# Shaping a minibinder for an ECF sigma-E factor

The binder covers a largely helical surface of the ECF RNA polymerase sigma-E factor from Idiomarinaceae, where leucines, phenylalanines and a tyrosine lie among charged side chains. The starting design is a minibinder of 69 residues in three helices.

Target sequence: MFAPSDERLVKRALENNKQAWLQLVQRYEGLVFNYALRMSRSRDDALDLMQEVFVSLFRNLAGWRGDSSFKNWLMRIAYYRCIEHFRKRKEFADDYDVDQQASGSEWHDPEAVYSGQEDTQRLVAAMQQLSLEQRLVVELKFFQQLKLQEISEQIEVPLNTVKSRLYKAVDRLQEILEAV

Starting binder: GFTPEEQALLRRLMRILKAHLRSGREEDDKRVVVVFKIILLQVLAAETGNPRVKRAFRELLERYRRAAQ

The two are predicted to dock like this:
Amino acid sequence: MFAPSDERLVKRALENNKQAWLQLVQRYEGLVFNYALRMSRSRDDALDLMQEVFVSLFRNLAGWRGDSSFKNWLMRIAYYRCIEHFRKRKEFADDYDVDQQASGSEWHDPEAVYSGQEDTQRLVAAMQQLSLEQRLVVELKFFQQLKLQEISEQIEVPLNTVKSRLYKAVDRLQEILEAV
Amino acid sequence: GFTPEEQALLRRLMRILKAHLRSGREEDDKRVVVVFKIILLQVLAAETGNPRVKRAFRELLERYRRAAQ
């Protein structure tokens, strides 16, 4: 028996089929949560971001026209929610949330497992050494495996800026390794 | 720290990754993804000293070596 396509699930969900909606959420919650973990400074922030993404999906489901894969369209929603989430957090970051994140203990726990992808979750903690702009291009290139042109279109920067940010992210990792 | 052999391999992997990004060519993306993940695990191991992370790094590195042969 075939698992239903995204197109079929979306059509049924738009027809108020609650089981189709549940199946969409179940299909993509791991992807969205792992994205949120890689972008966020804490698990609580990641859960909030994931909730924002699915609320936005629910409100905007009719807007998917099928001119891109549902996965890519959903991850564009995740991108905009991520940017908005960090804009709001920057307004609150006059406090010492940075100091809490500097302790870094939350992503040192390899048993903070979601979806059973242990290597991915350890990689989440390593990504905290990168700036937000660097994490976004790294996420899209290496975890979502988008082509460079697709990344350029999604985050609305020139292709050469995508390449430069990726190269600078790798330079940052090399600097960390050499400082040991 | 890391053994001299591990350091040499990581320098080679870093060169591979940088050359790939500089070229903009997207052939062999799956291999480059694995290279990038190995580098990230090493960074995490260096920053934390966590032995479980070091073990994960070495396991992924060994899988990469076997696939490259």

None of these binders has been made or tested, so all structures and binding effects are predictions. Each mutant is compared with the parent, meaning the best design so far.

## 1. M14A and V33A

Problem: Would you expect M14A with V33A to destabilise the binder–target complex?

Solution: Yes, the complex is likely destabilised. In the parent, M14 in helix 1 rests against target Q174, and V33 in helix 2 meets target F142 and Q145. The mutant cannot be placed reliably. Alanine probably leaves gaps in the packing, though either change could be responsible. The starting design remains the parent.

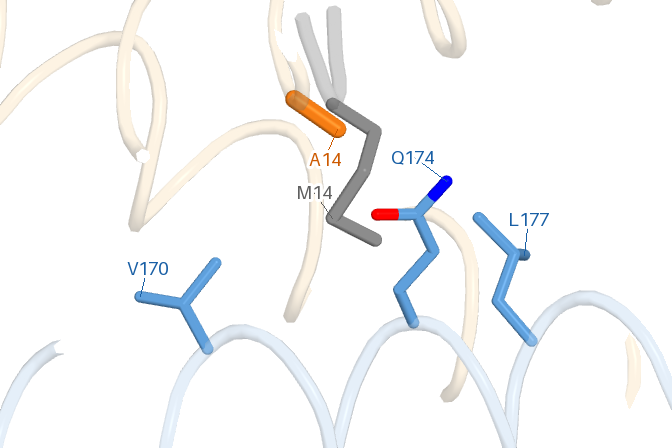
M14A near target V170, Q174 and L177, with the old side chain gray, the new one orange and target residues blue. Here and below, any dashes link polar atoms that lie close in one sampled model; a bond that most other predictions lack is treated as absent in the text.

## 2. V43Y and T48E

Problem: Is V43Y with T48E likely to strengthen binding?

Solution: No, the pair probably weakens it and is dropped. In helix 2, V43 nestles among target L173, I176 and L177, while T48 touches target H108. Tyrosine may be too bulky for the valine's place, but the mutant's position is uncertain and neither change is tried alone.

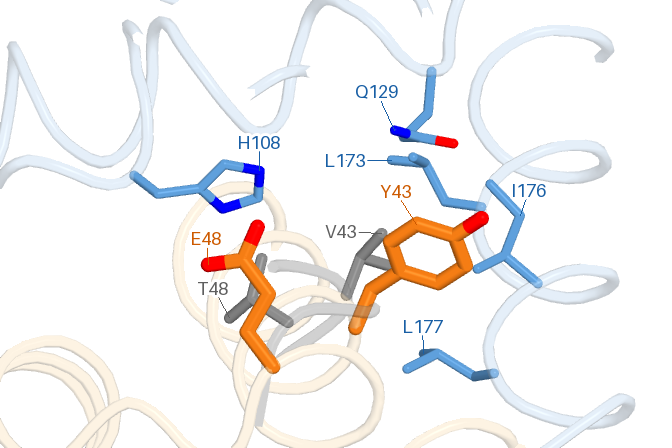
V43Y and T48E overlaid on the parent's pose, with target H108, L173, I176 and L177.

## 3. L21P

Problem: Does L21P render the binder less effective at binding the target?

Solution: Yes, it is predicted to be less effective, so leucine stays. L21 in helix 1 lies against target L166, Y167 and V170, and no clear binding mode emerges with proline. Lacking a backbone amide hydrogen, proline probably distorts the helix as well as giving up hydrophobic contact.

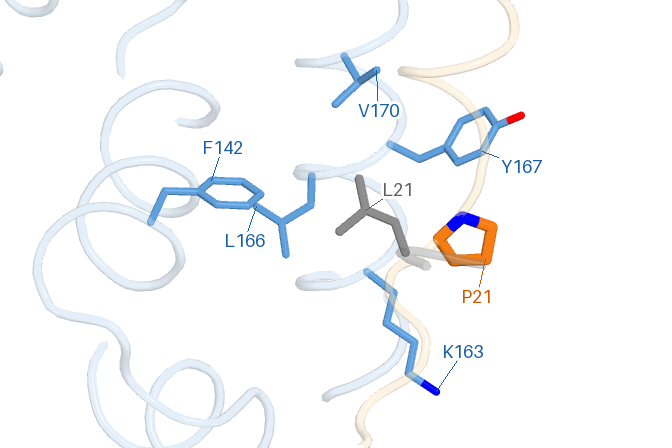
L21P overlaid on the parent's pose, with target L166, Y167 and V170.

## 4. E26R

Problem: Should the E26R mutant bind the target worse than the parent?

Solution: Yes, it is expected to bind worse and is set aside. E26 in helix 2 forms a salt bridge with target K141, touches target K147 and L148, and hydrogen-bonds to the L148 backbone. Arginine's contacts are uncertain, but its positive charge plausibly repels those lysines.

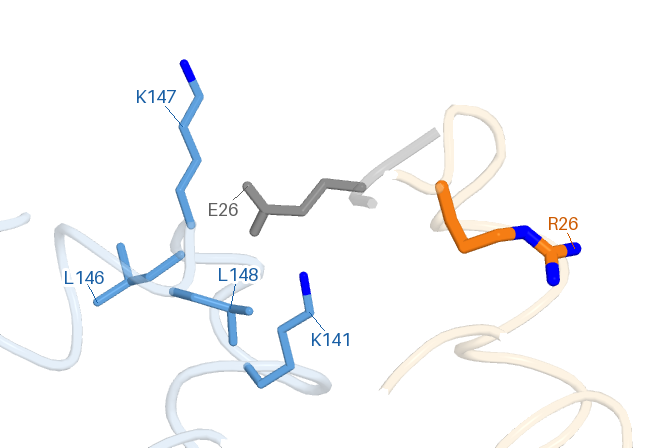
E26R beside target K141, K147 and L148.

## 5. M14T and K18W

Problem: Does the mutant carrying M14T and K18W lose affinity for the target?

Solution: Yes, predicted affinity is lost, and the parent stands. In helix 1, M14 touches target Q174. Nearby, binder K18 lies along target Y167 and V170, forms a salt bridge with D171 and hydrogen-bonds to Q174. Tryptophan cannot supply that charge, and threonine suits helices less than methionine. Either may matter, and there is no dependable model of this complex.

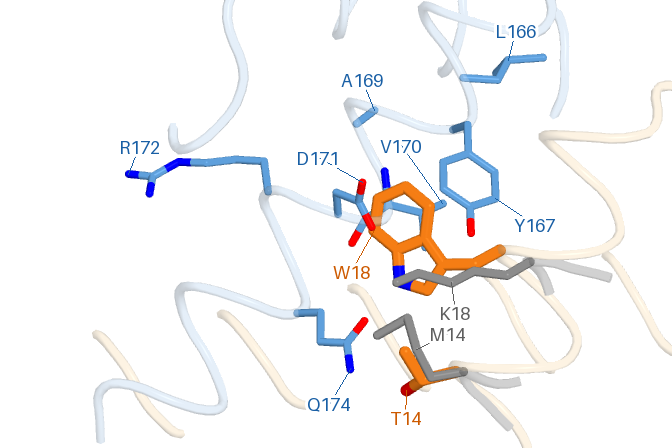
K18W and M14T overlaid on the parent's pose, with target Y167, V170, D171 and Q174.

## 6. G24V

Problem: Would you expect G24V to destabilise the complex?

Solution: Yes, it is likely destabilised, so glycine stays. G24, in the loop between helices 1 and 2, only grazes target L148, and the mutant's placement is unresolved. Contacts explain little here; perhaps the turn needs a backbone shape that valine adopts poorly.

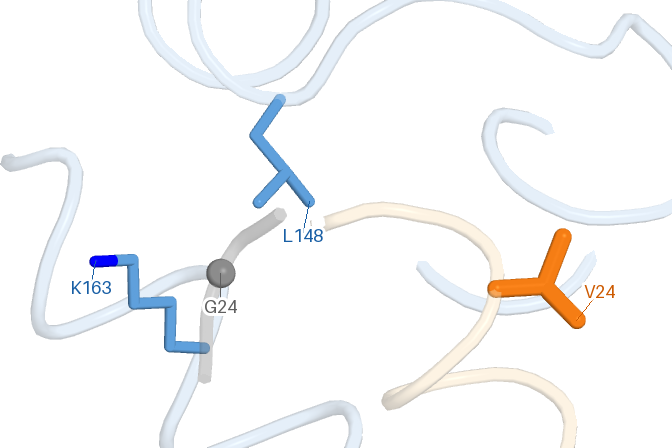
G24V overlaid on the parent's pose, with target L148 and K163.

## 7. K37R and R63V

Problem: Is K37R with R63V likely to strengthen binding?

Solution: No, it probably weakens it, and neither change is kept. K37 in helix 2 leans on target L123 and F143, while R63 in helix 3 just brushes target D119. The mutant has no trustworthy fit. Arginine's broad tip might sit poorly at position 37, or valine might unsettle helix 3.

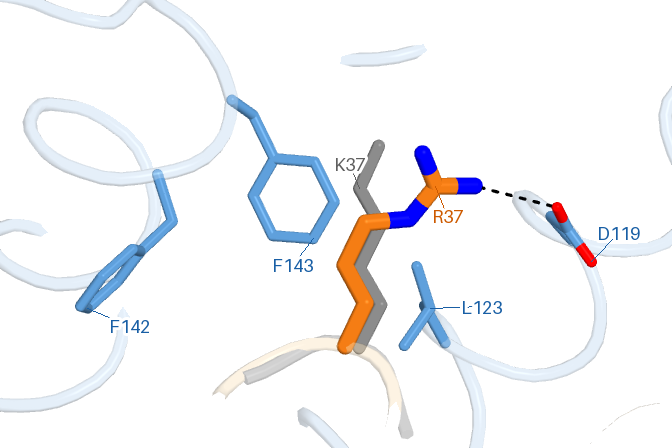
K37R near target D119, L123, F142 and F143.

## 8. H20Q and T48Q

Problem: Do H20Q and T48Q render the binder less effective at binding?

Solution: Yes, the prediction is less effective binding, so the parent is retained. H20 in helix 1 scarcely reaches target K141, and T48 in helix 2 rests on target H108. The glutamines cannot be located with confidence, and these modest contacts do not explain the loss.

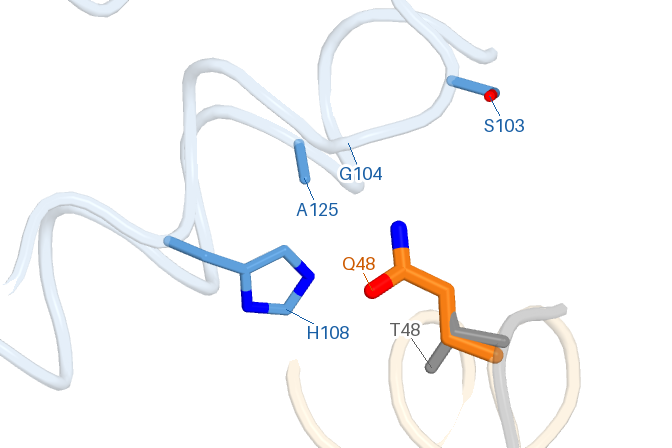
T48Q near target H108 and A125.

## 9. K18V

Problem: Should the K18V mutant bind worse than the parent?

Solution: Yes, its computed binding is worse, and lysine stays. The bound arrangement is unclear, but valine can reproduce neither K18's salt bridge to target D171 nor its hydrogen bond to target Q174. This single change suggests that position 18 needs reach and a charged tip.

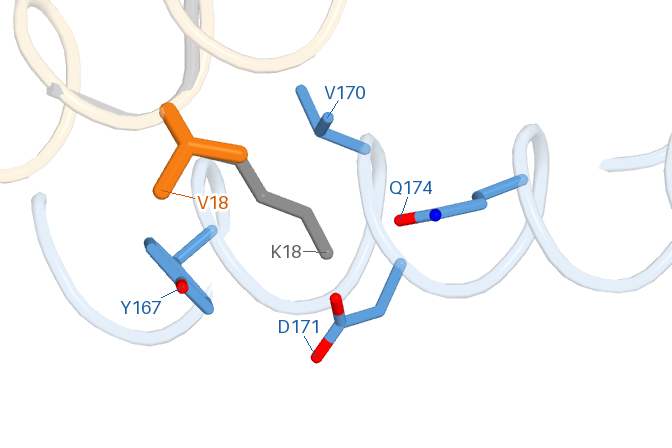
K18V overlaid on the parent's pose, with target Y167, V170, D171 and Q174.

## 10. R22D and L44D

Problem: Does the mutant carrying R22D and L44D lose affinity?

Solution: No, it gains predicted affinity and becomes the parent. In helix 1, R22 lies against target Y167 and hydrogen-bonds to it, whereas D22 hardly reaches it. In helix 2, L44 touches target R122 and A125, whereas D44 meets target L123, A125 and A126 and hydrogen-bonds to the backbone of both alanines.

Elsewhere, binder H20 gains a hydrogen bond to target K141, while binder V32 and V43 pick up target F142 and A126 respectively. Aspartate's backbone bonds, impossible for a leucine side chain, may help, but this mutant cannot separate the two changes.

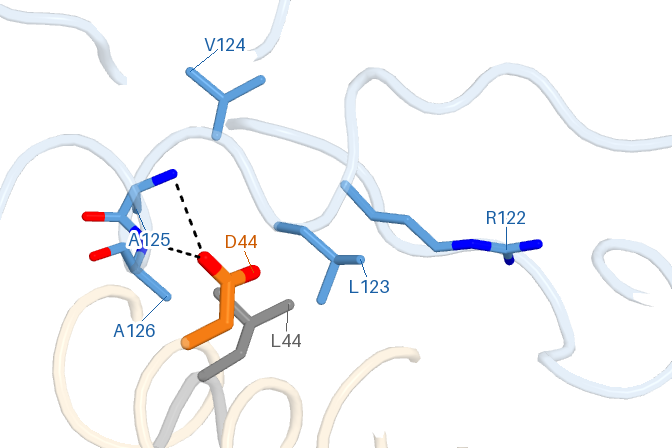
L44D beside target R122, L123, A125 and A126.

## 11. L10F

Problem: Would you expect L10F to destabilise the complex?

Solution: No, the complex is likely stabilised, and F10 is carried forward. L10 in helix 1 makes no lasting contact with the target, whereas phenylalanine settles against target Q174 and L177. The larger ring apparently spans a gap that leucine leaves open.

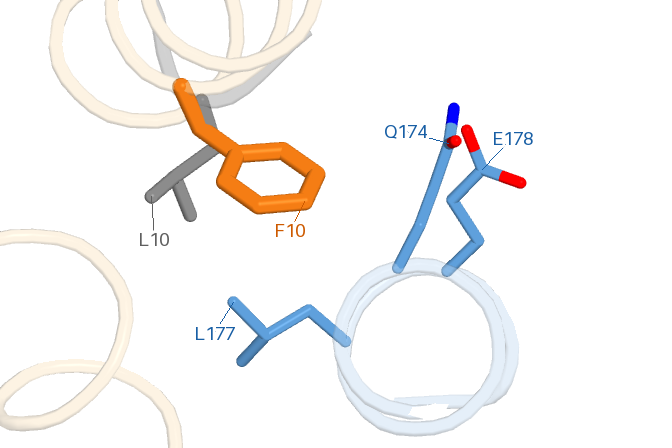
L10F near target Q174, L177 and E178.

## 12. D22R

Problem: Is D22R likely to strengthen binding?

Solution: Yes, likely, and this mutant becomes the parent. Arginine restores the packing against target Y167 that aspartate nearly loses. The binder also shifts: its Q7 hydrogen-bonds to target E178, and its F10 and R11 press against the same residue. In exchange, binder M14 and K18 lose their packing against target V170 and Y167 respectively, and binder H20 loses its bond to target K141.

Because arginine outperforms aspartate here, the gain in mutant 10 probably comes from L44D.

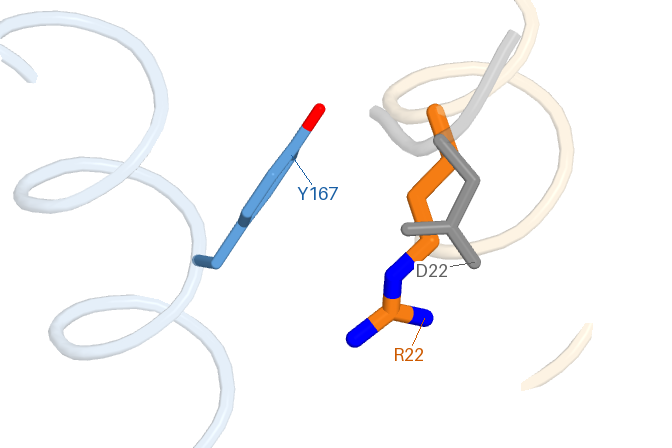
D22R beside target Y167.

## 13. K18I

Problem: Does K18I render the binder less effective at binding?

Solution: Yes, it is predicted to be far less effective and is discarded. The parent's K18 touches target V170, pairs with D171 and hydrogen-bonds to Q174. The mutant finds no convincing position. Like valine and tryptophan, isoleucine is uncharged, which again points to the value of lysine's polar contacts.

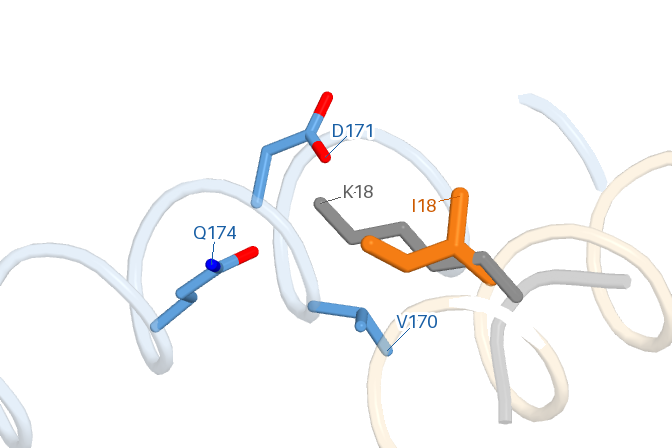
K18I overlaid on the parent's pose, with target V170, D171 and Q174.

## 14. F10P

Problem: Should the F10P mutant bind worse than the parent?

Solution: Yes, it is expected to bind far worse, so phenylalanine stays. F10 covers target Q174, L177 and E178, while proline makes no consistent contact and the binder adopts a different pose. Lost packing and a disturbed helix 1 may both contribute.

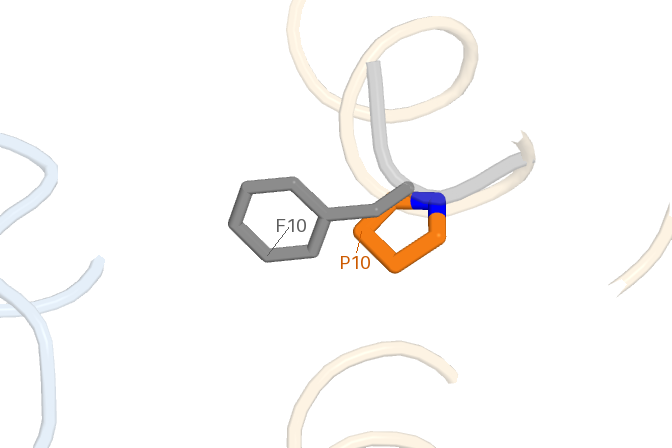
F10P, with the parent binder overlaid on the mutant's pose and no target residue near enough to draw.

## 15. E26Q

Problem: Does the E26Q mutant lose affinity?

Solution: Yes, predicted affinity falls sharply, and glutamate is kept. In this parent, E26 rests against target K147 and forms a salt bridge with it; Q26 holds no steady contact. The binder shifts, bringing its K18 onto target Y167 and its F36 onto target L173, while its R11 loses packing against target E178. Glutamine is similar in size to glutamate, so this result, together with E26R, suggests that the negative charge matters.

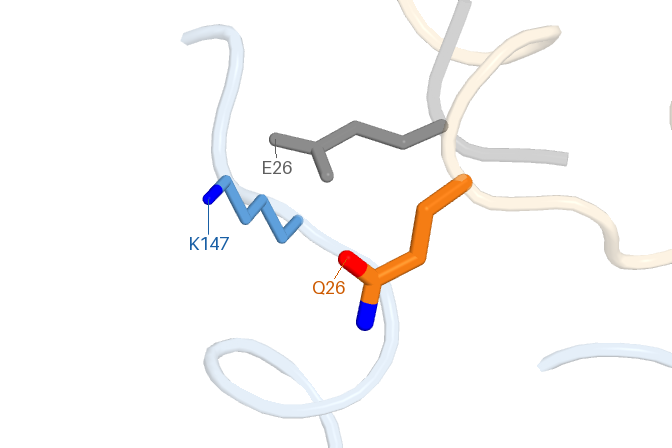
E26Q beside target K147.

## 16. F36N

Problem: Would you expect F36N to destabilise the complex?

Solution: Yes, it is likely destabilised severely, and the parent stands. F36 in helix 2 sits against target F142 and F143. The mutant's binding mode is uncertain, but small, polar asparagine is presumably a poor substitute in this aromatic cluster.

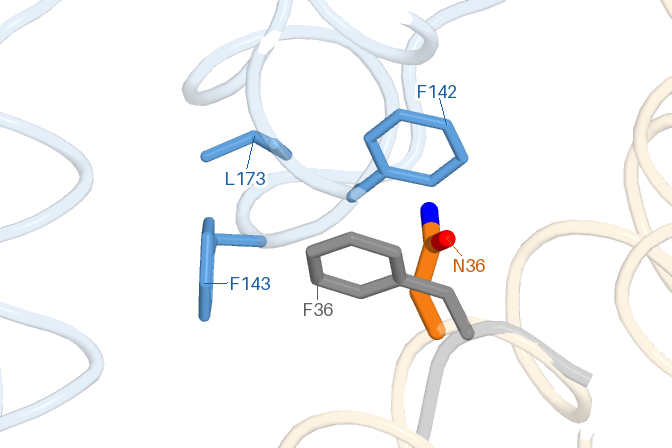
F36N overlaid on the parent's pose, with target F142, F143 and L173.

## What this target wants from a binder

The best design is mutant 12, whose predicted binding is far better than the starting design's and whose interface is modelled with confidence. It carries L10F and L44D, with position 22 back to arginine.

Final binder: GFTPEEQALFRRLMRILKAHLRSGREEDDKRVVVVFKIILLQVDAAETGNPRVKRAFRELLERYRRAAQ

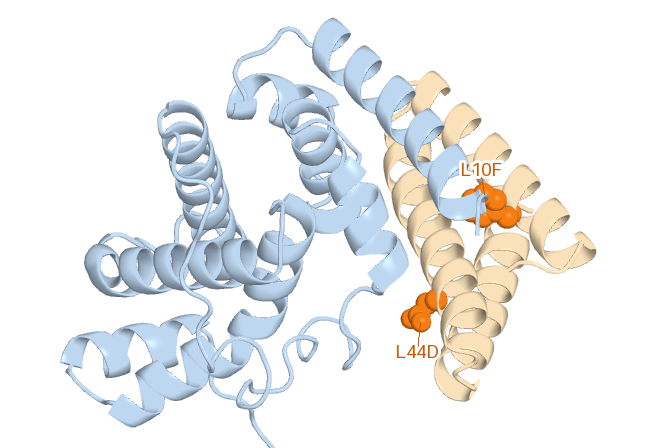
The final complex, with the target pale blue, the binder pale orange and the changed side chains, F10 and D44, as orange spheres.

Along helix 1, the predictions favor an aromatic ring at position 10 against target Q174, L177 and E178, and lysine at 18 to reach target D171 and Q174. They also favor leucine at 21 against target L166 and Y167, and arginine over aspartate at 22, beside the same tyrosine.

Along helix 2, they favor a negative charge at 26 near target K141 and K147, and phenylalanine at 36 against target F142 and F143. Aspartate at 44 appears useful, although it is never tried alone and, in the final model, touches target T120 without its earlier backbone bonds. Binder D29 pairs with target K141, and binder L17, V32 and L40 add hydrophobic packing, but these positions are never varied.

The predictions disfavor proline in helix 1, hydrophobic replacements for binder K18, a neutral or positive residue at 26, valine in place of the loop glycine at 24, and a small polar side chain at 36.